# Minibinder variants against a carboxypeptidase regulatory-like domain

The target is a carboxypeptidase regulatory-like domain-containing protein from a Planctomycetota bacterium.

Target sequence: MRSRLAPVASVLAACLLLTGCQRIANVSGTVRVDGKPAKGLIVVFDPQATDAPRGVATTEGDGRYTVRRLGPGAKSGVPIGSYAVKVMADADNPASPKVPASYASGSALSFEVKGGGNTFDIDISNK

Starting binder: GKEVPVRTYDAPTGKPIGKPQSATYDAKTESVTLKDGTPLYYIEKSTDKKKKTYKFLPADKKSKIPNVFVRVDKKALEQ

The predicted pose of the binder on its target:
């Protein structure tokens, strides 16, 4: 039952590490391109706050992604706050679909991460 | 840290930028540091043999080059 890691300030089970009292929330969702789940895309959550880490995920075969924050000992979830969201192609995966520039730059998407569970489904059209 | 070759890509387009460079891998932090001092961290640490590279991204927007990612051949890190 160690929920300390997943959804809550119980990440502060690492309070042994004195990392501060950031409120961390989980973020997940699905990316579709032209109506189909899209595998192999890179999703980046760029915080408005300059002192917060970026969130990152890659999409699975069913288009699902789960965000973790970048940095040493990267862990699931990201701090509560406002994010610009980028979806970028991965040239290493030949099945990865094209992504319009506005999605790759993050100008098309934003998301407010709040306490608790967050779901952000992303639908991209190249048409 | 171990010197490894990296290839840099424009993150929005996924297209390569410039020529391969050398960077320093640190196994404790699981990061590569570019010559300009920018640390990058794993996007995904897959053991799938079909994937030939690991990909790294700068941790925050204050990075000198926040809109790139790098690839490192998995073979370069197997030692």

Every structure and effect on binding described here is a computational prediction, not a measurement.

## The loop near target M88 and the strands near target L70

Q: In the starting binder, our first baseline, loop residue P12 rests against target A104. Is the target predicted to be bound less tightly after P12->F?

A: No, about equally tightly, so the baseline stays. The ring reaches target V44, K86, M88, A104 and S105, but touching more surface brings no evident benefit.

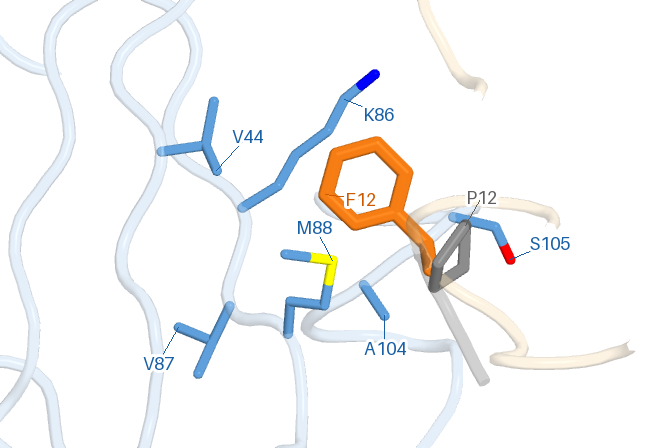
P12->F, with the old side chain gray, the new one orange, and target residues including K86, M88 and A104 blue. The close-ups each come from a single predicted structure, whose polar contacts are dashed; the text goes by what most predictions agree on, which may be fewer bonds.

Q: Binder A11 touches target M88, while strand residues Y41 and L57 touch target G71/P72 and V44/L70, respectively. Is the A11->L, Y41->R, L57->K variant predicted to be the better binder?

A: No, predicted far worse. It cannot be placed reliably, so its contacts are unknown. Putting charges against largely nonpolar surfaces is a plausible cause.

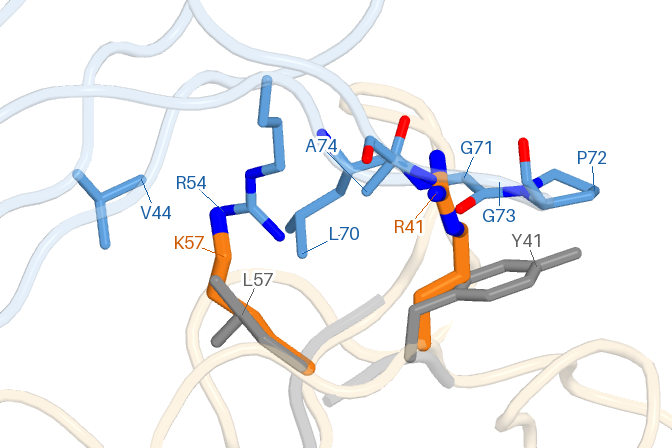
L57->K and Y41->R, overlaid on the baseline pose near target V44, L70, G71 and P72.

Q: Consider Y42->F, at a binder strand position whose backbone hydrogen-bonds to target R68. Does it raise, lower or preserve predicted binding?

A: It raises it, and F42 joins the baseline. The backbone bond survives removal of the hydroxyl, and binder K62 now touches target D51, but the contacts do not clearly explain the gain.

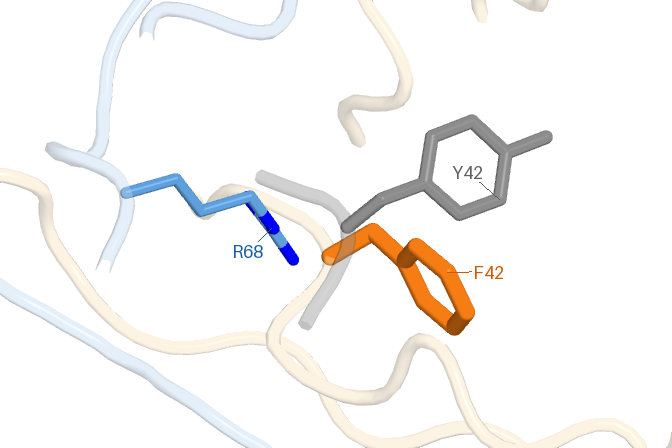
Y42->F beside target R68.

## Around target V56 and the loops bearing D51 and D92

Q: Binder I43 nestles against target I42, V56 and L70; binder K62 touches target D51, and R71 forms a salt bridge with target D92. Would modelled binding be better or worse after I43->Y, K62->Y and R71->H?

A: Worse, apparently. Y43 loses target I42, Y62 lies against target T50, and H71 trades the salt bridge for a hydrogen bond. Poorer nonpolar fit or lost charge pairing could be responsible.

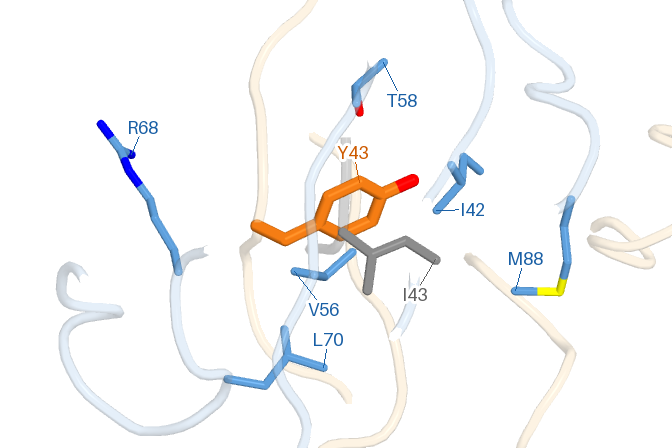
I43->Y among target I42, V56 and L70.

Q: In the binder's loops, A11 only grazes target M88, E44 skims target I42, T58 and R68, and D60 brushes target T50 and A52 through R54. Does predicted binding rise after A11->L, E44->D and D60->T?

A: Yes, it rises, and all three enter the baseline. L11 settles on target M88, D44 meets target I42 despite nearing the like-charged D90, and T60 touches target D51 and A52. Binder K61 and K62 gain backbone bonds to target T50. Better packing and one less negative charge near target D51 may both help.

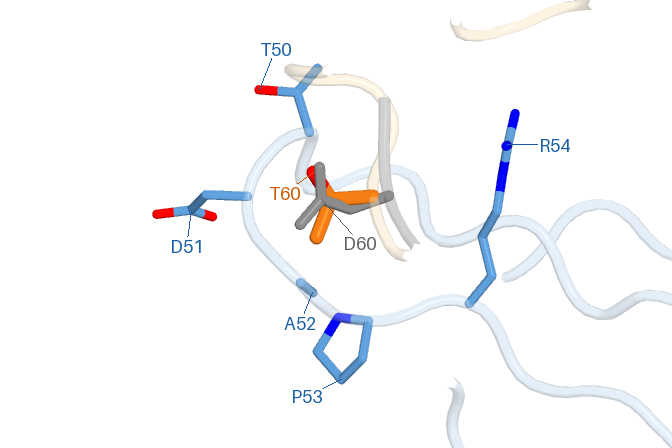
D60->T beside target T50 through R54.

Q: Binder P12 now touches target S105. Would the P12->A variant be expected to bind less well than the baseline?

A: No, it is predicted to bind better and becomes the baseline. A12 only brushes target A104 and S105, while binder L11 gains target K86. Since phenylalanine brought no gain, a small residue may be what lets its neighbour settle.

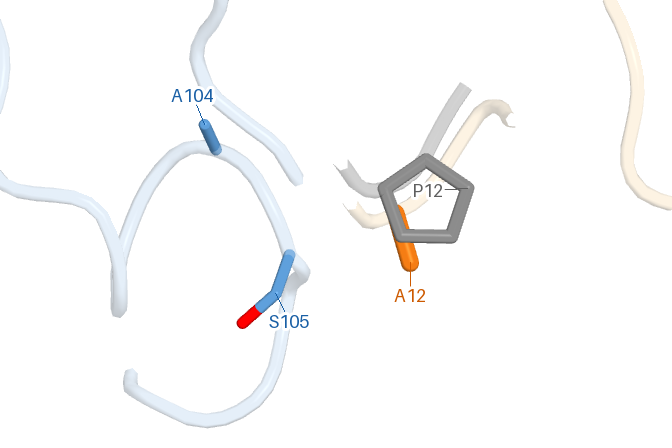
P12->A near target A104 and S105.

Q: Binder strand residue R71 pairs with target D92. Is the target predicted to be bound less tightly after R71->K?

A: No, about equally tightly, and the baseline keeps R71. Lysine preserves the salt bridge, suggesting that either positive side chain serves.

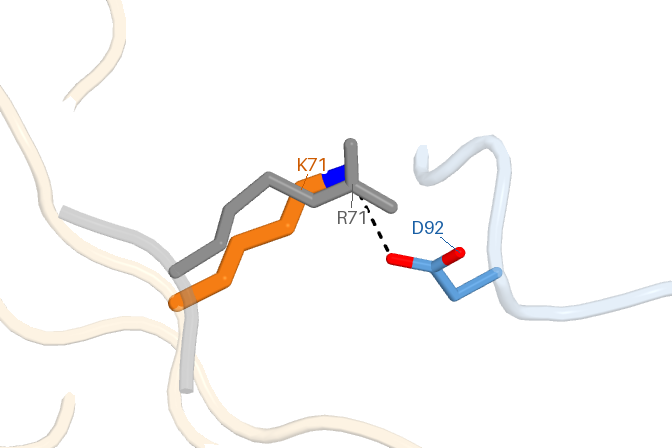
R71->K beside target D92.

Q: Binder K55 pairs with target D90, the backbone of P58 bonds to target R54, and T60 touches target D51 and A52. Is the K55->I, P58->V, T60->D variant predicted to be the better binder?

A: No, predicted far worse, and the pose shifts. V58 keeps the backbone bond, but I55 loses the salt bridge and D60 finds no lasting contact. Making the binder more negative near these acidic target loops probably hurts.

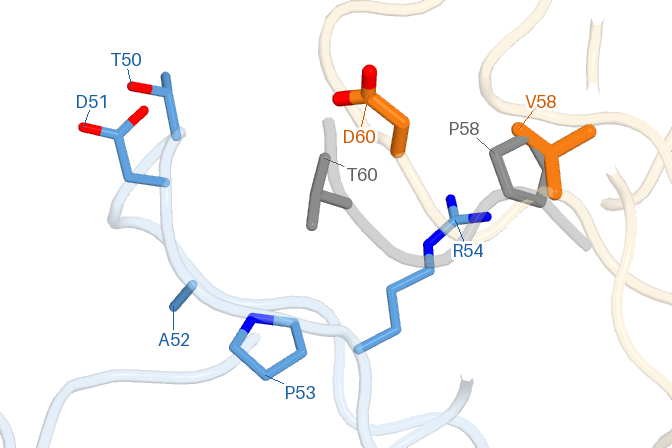
T60->D and P58->V beside target T50 through R54.

Q: Consider K52->H, T53->R and K62->S. Binder K52 grazes target D92, T53 hydrogen-bonds to it, and K62 touches target T50 and D51. Do the changes raise, lower or preserve predicted binding?

A: They preserve it, leaving the baseline unchanged. H52 has no steady contact, R53 forms a salt bridge with target D92, and S62 keeps the backbone bond to target T50 while hydrogen-bonding to D51. These polar contacts seem interchangeable with the old ones.

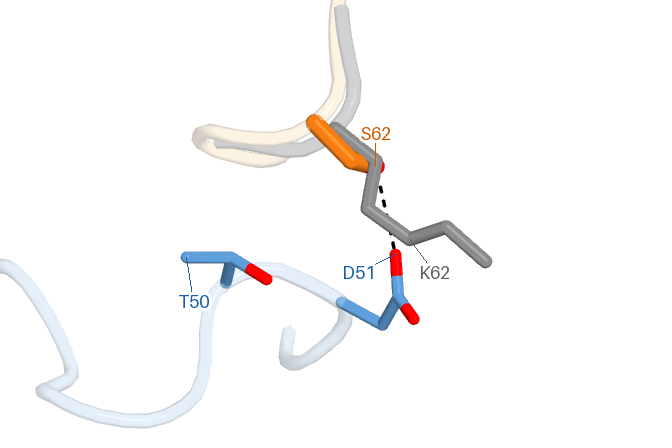
K62->S beside target T50 and D51.

Q: Binder T60 touches target D51 and A52, K61 bonds to the target backbone at P47 and T50, and K62 does so at T50. Would modelled binding be better or worse after T60->Y, K61->Q and K62->R?

A: Neither, it should be similar, so the baseline stays. Y60 covers target D51 through P53, Q61 still bonds to target P47, and R62 bonds to target T50. This binder loop appears tolerant of varied polar side chains.

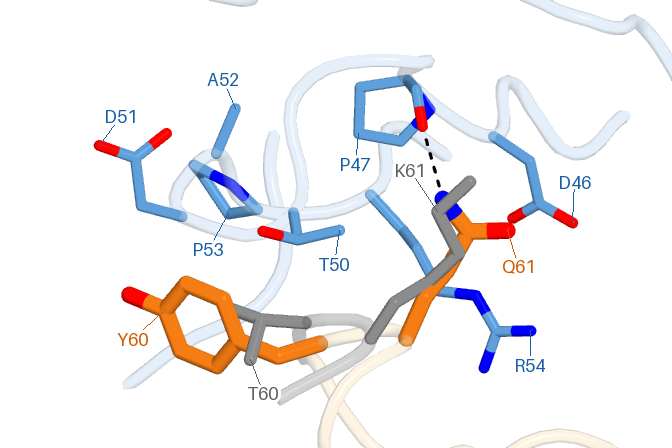
T60->Y and K61->Q near target D46, P47 and T50 through R54.

## The patch at target I42, V56 and L70, and its rim

Q: Binder Y41 lies across target L70, G71 and P72, D48 grazes target N93, and K62 touches target T50 and D51. Does predicted binding rise after Y41->V, D48->S and K62->N?

A: No, it falls. V41 reaches only target L70, S48 touches target N93, and N62 retains just the backbone bond to target T50. With position 62 tolerant in the two preceding variants, losing the ring is the likelier cause.

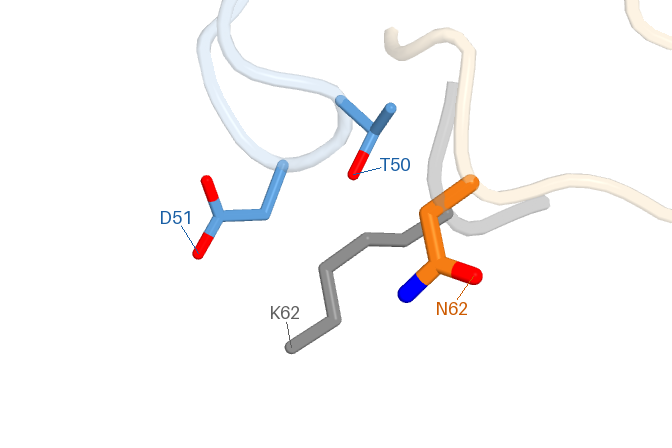
K62->N beside target T50 and D51.

Q: Binder strand residue L57 presses against target R54 and L70. Would the L57->G variant be expected to bind less well than the baseline?

A: Yes, far less well. Glycine hardly reaches target L70, and binder I43 loses target I42 and V56. Leucine probably fills space that supports the surrounding interface, and glycine may also loosen the strand.

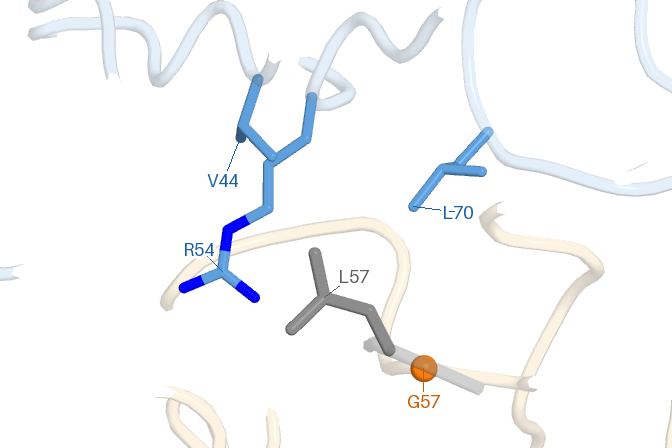
L57->G near target V44, R54 and L70.

Q: In the binder's loops, T29 touches target P72, A59 contacts target L70 and the R54 backbone, and N67 grazes target R54. Is the target predicted to be bound less tightly after T29->A, A59->N and N67->D?

A: Yes, less tightly. A29 only skims target P72, N59 keeps alanine's contacts, and D67 pairs with target R54 but approaches target D46. Charge repulsion, lost packing or a polar group beside target L70 could outweigh the new salt bridge.

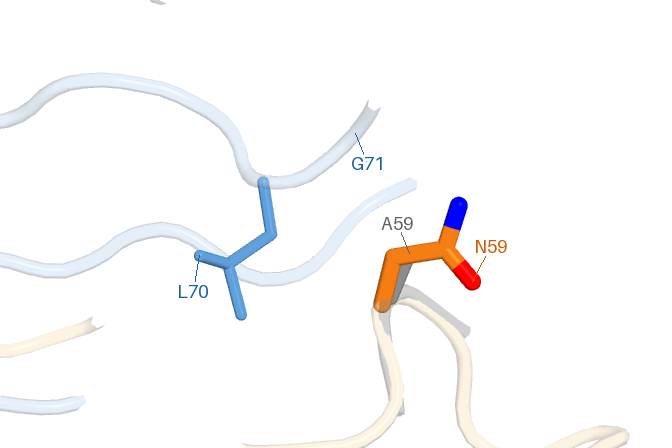
A59->N beside target L70 and G71.

Q: Binder I43 contacts target I42, V56 and L70, D44 touches target I42, and L57 meets target R54 and L70. Is the I43->K, D44->E, L57->F variant predicted to be the better binder?

A: No, predicted far worse. K43 has no stable contact, although E44 hydrogen-bonds to target T58 and F57 touches target V56 and L70. Lysine probably suits this nonpolar patch poorly, though the other changes may contribute.

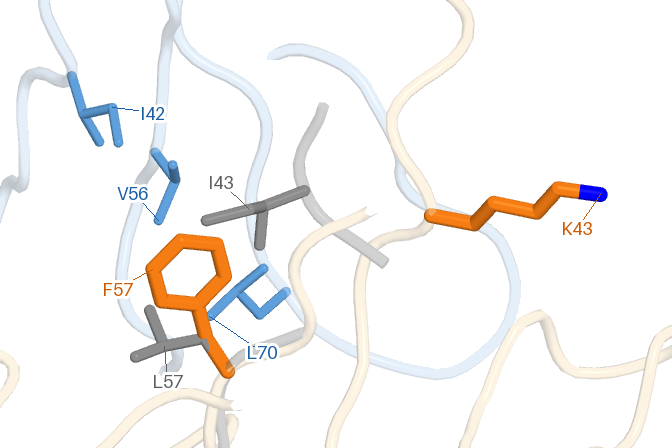
I43->K and L57->F near target I42, V56 and L70, with the baseline binder overlaid on the new pose.

Q: Consider I43->Q alone, again replacing the binder side chain that meets target I42, V56 and L70. Does it raise, lower or preserve predicted binding?

A: It lowers it sharply. Glutamine keeps target V56 and hydrogen-bonds to target A57, T58 and R68, but loses I42 and L70. The added bonds apparently cannot replace hydrophobic packing.

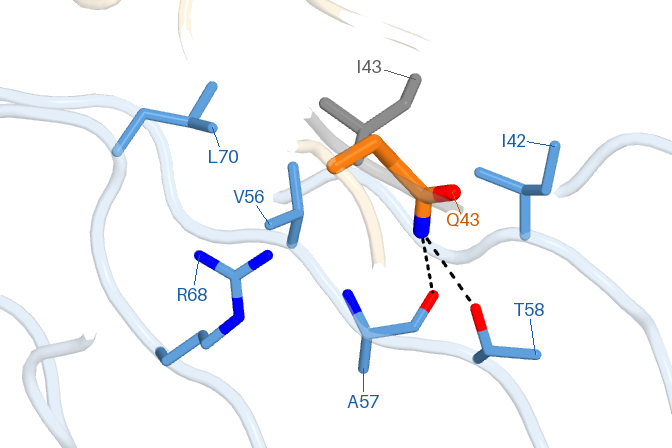
I43->Q among target I42, V56, A57, T58, R68 and L70.

Q: Binder Y41 covers target L70 through P72, D44 touches target I42 near D90, and D48 brushes target N93. Would modelled binding be better or worse after Y41->I, D44->Y and D48->Q?

A: Worse, apparently. Y44 contacts target I42, T58 and D90, and Q48 meets target N93, but I41 scarcely reaches the target. As with valine, losing the broad ring at position 41 may be the cost, though neither variant isolates it.

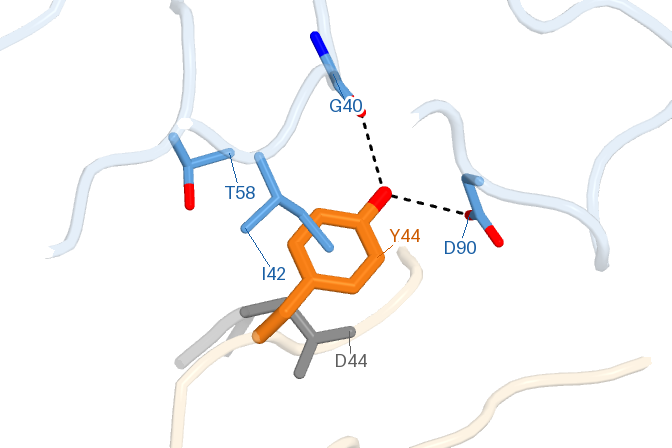
D44->Y near target I42, T58 and D90.

Q: On the binder's strands, F42 bonds through its backbone to target R68, F69 touches target M88, and R71 pairs with target D92. Does predicted binding rise after F42->V, F69->Y and R71->K?

A: Yes, it rises, and all three join the baseline. Each new residue keeps its predecessor's contact, leaving the gain unexplained. Since R71->K alone made little difference, the other two changes are the likelier source.

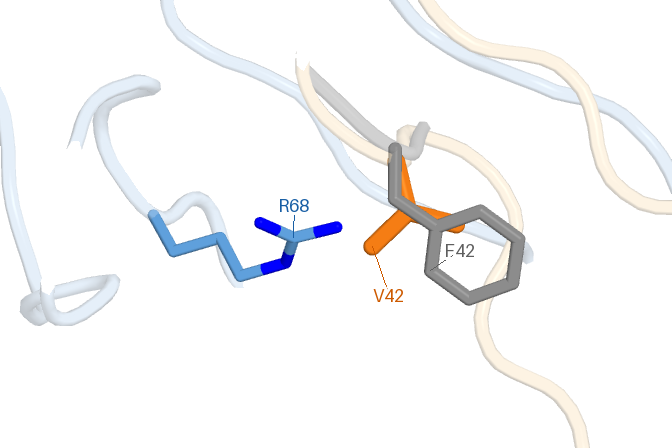
F42->V beside target R68.

Q: Binder I43 sits on target I42, V56 and L70, the backbone of P58 bonds to target R54, and K71 pairs with target D92. Would the I43->S, P58->L, K71->R variant be expected to bind less well than the baseline?

A: Yes, less well. L58 and R71 preserve the backbone bond and salt bridge, but S43 reaches only target V56. Lost nonpolar coverage is the likely reason, consistent with the other replacements at position 43.

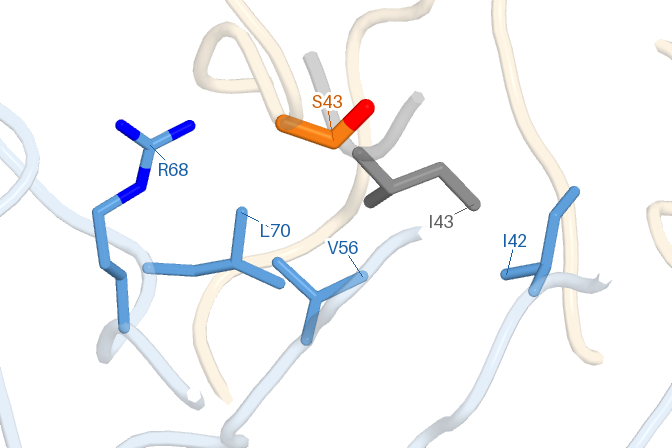
I43->S near target I42, V56 and L70.

## The whole interface

The best design is the baseline reached with F42->V, F69->Y and R71->K. It is predicted to bind far better than the start, from which it differs by A11->L, P12->A, Y42->V, E44->D, D60->T, F69->Y and R71->K.

Final binder: GKEVPVRTYDLATGKPIGKPQSATYDAKTESVTLKDGTPLYVIDKSTDKKKKTYKFLPATKKSKIPNVYVKVDKKALEQ

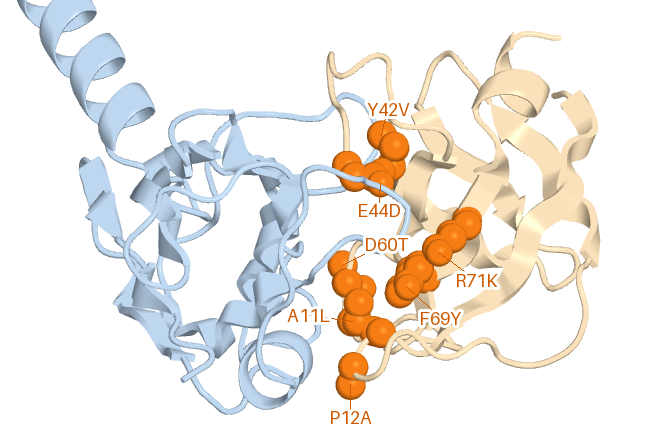
The final complex, with the target pale blue, the binder pale orange, and side chains that differ from the start as orange spheres.

The predictions favor a hydrophobic centre, with binder I43 and L57 covering target I42, V56 and L70, and probably an aromatic residue at binder position 41 over target G71 and P72. Near target M88, they favor leucine at binder position 11 with a small neighbour at 12.

Around that centre, they favor positive side chains at binder positions 55 and 71, facing target D90 and D92, and an uncharged residue at 60, beside target D51. Binder positions 42 and 62 bond through their backbones and accept several side chains. The changes to avoid are those that shrink the hydrophobic centre or make it polar, and probably those that add negative charge near target D46 or D51.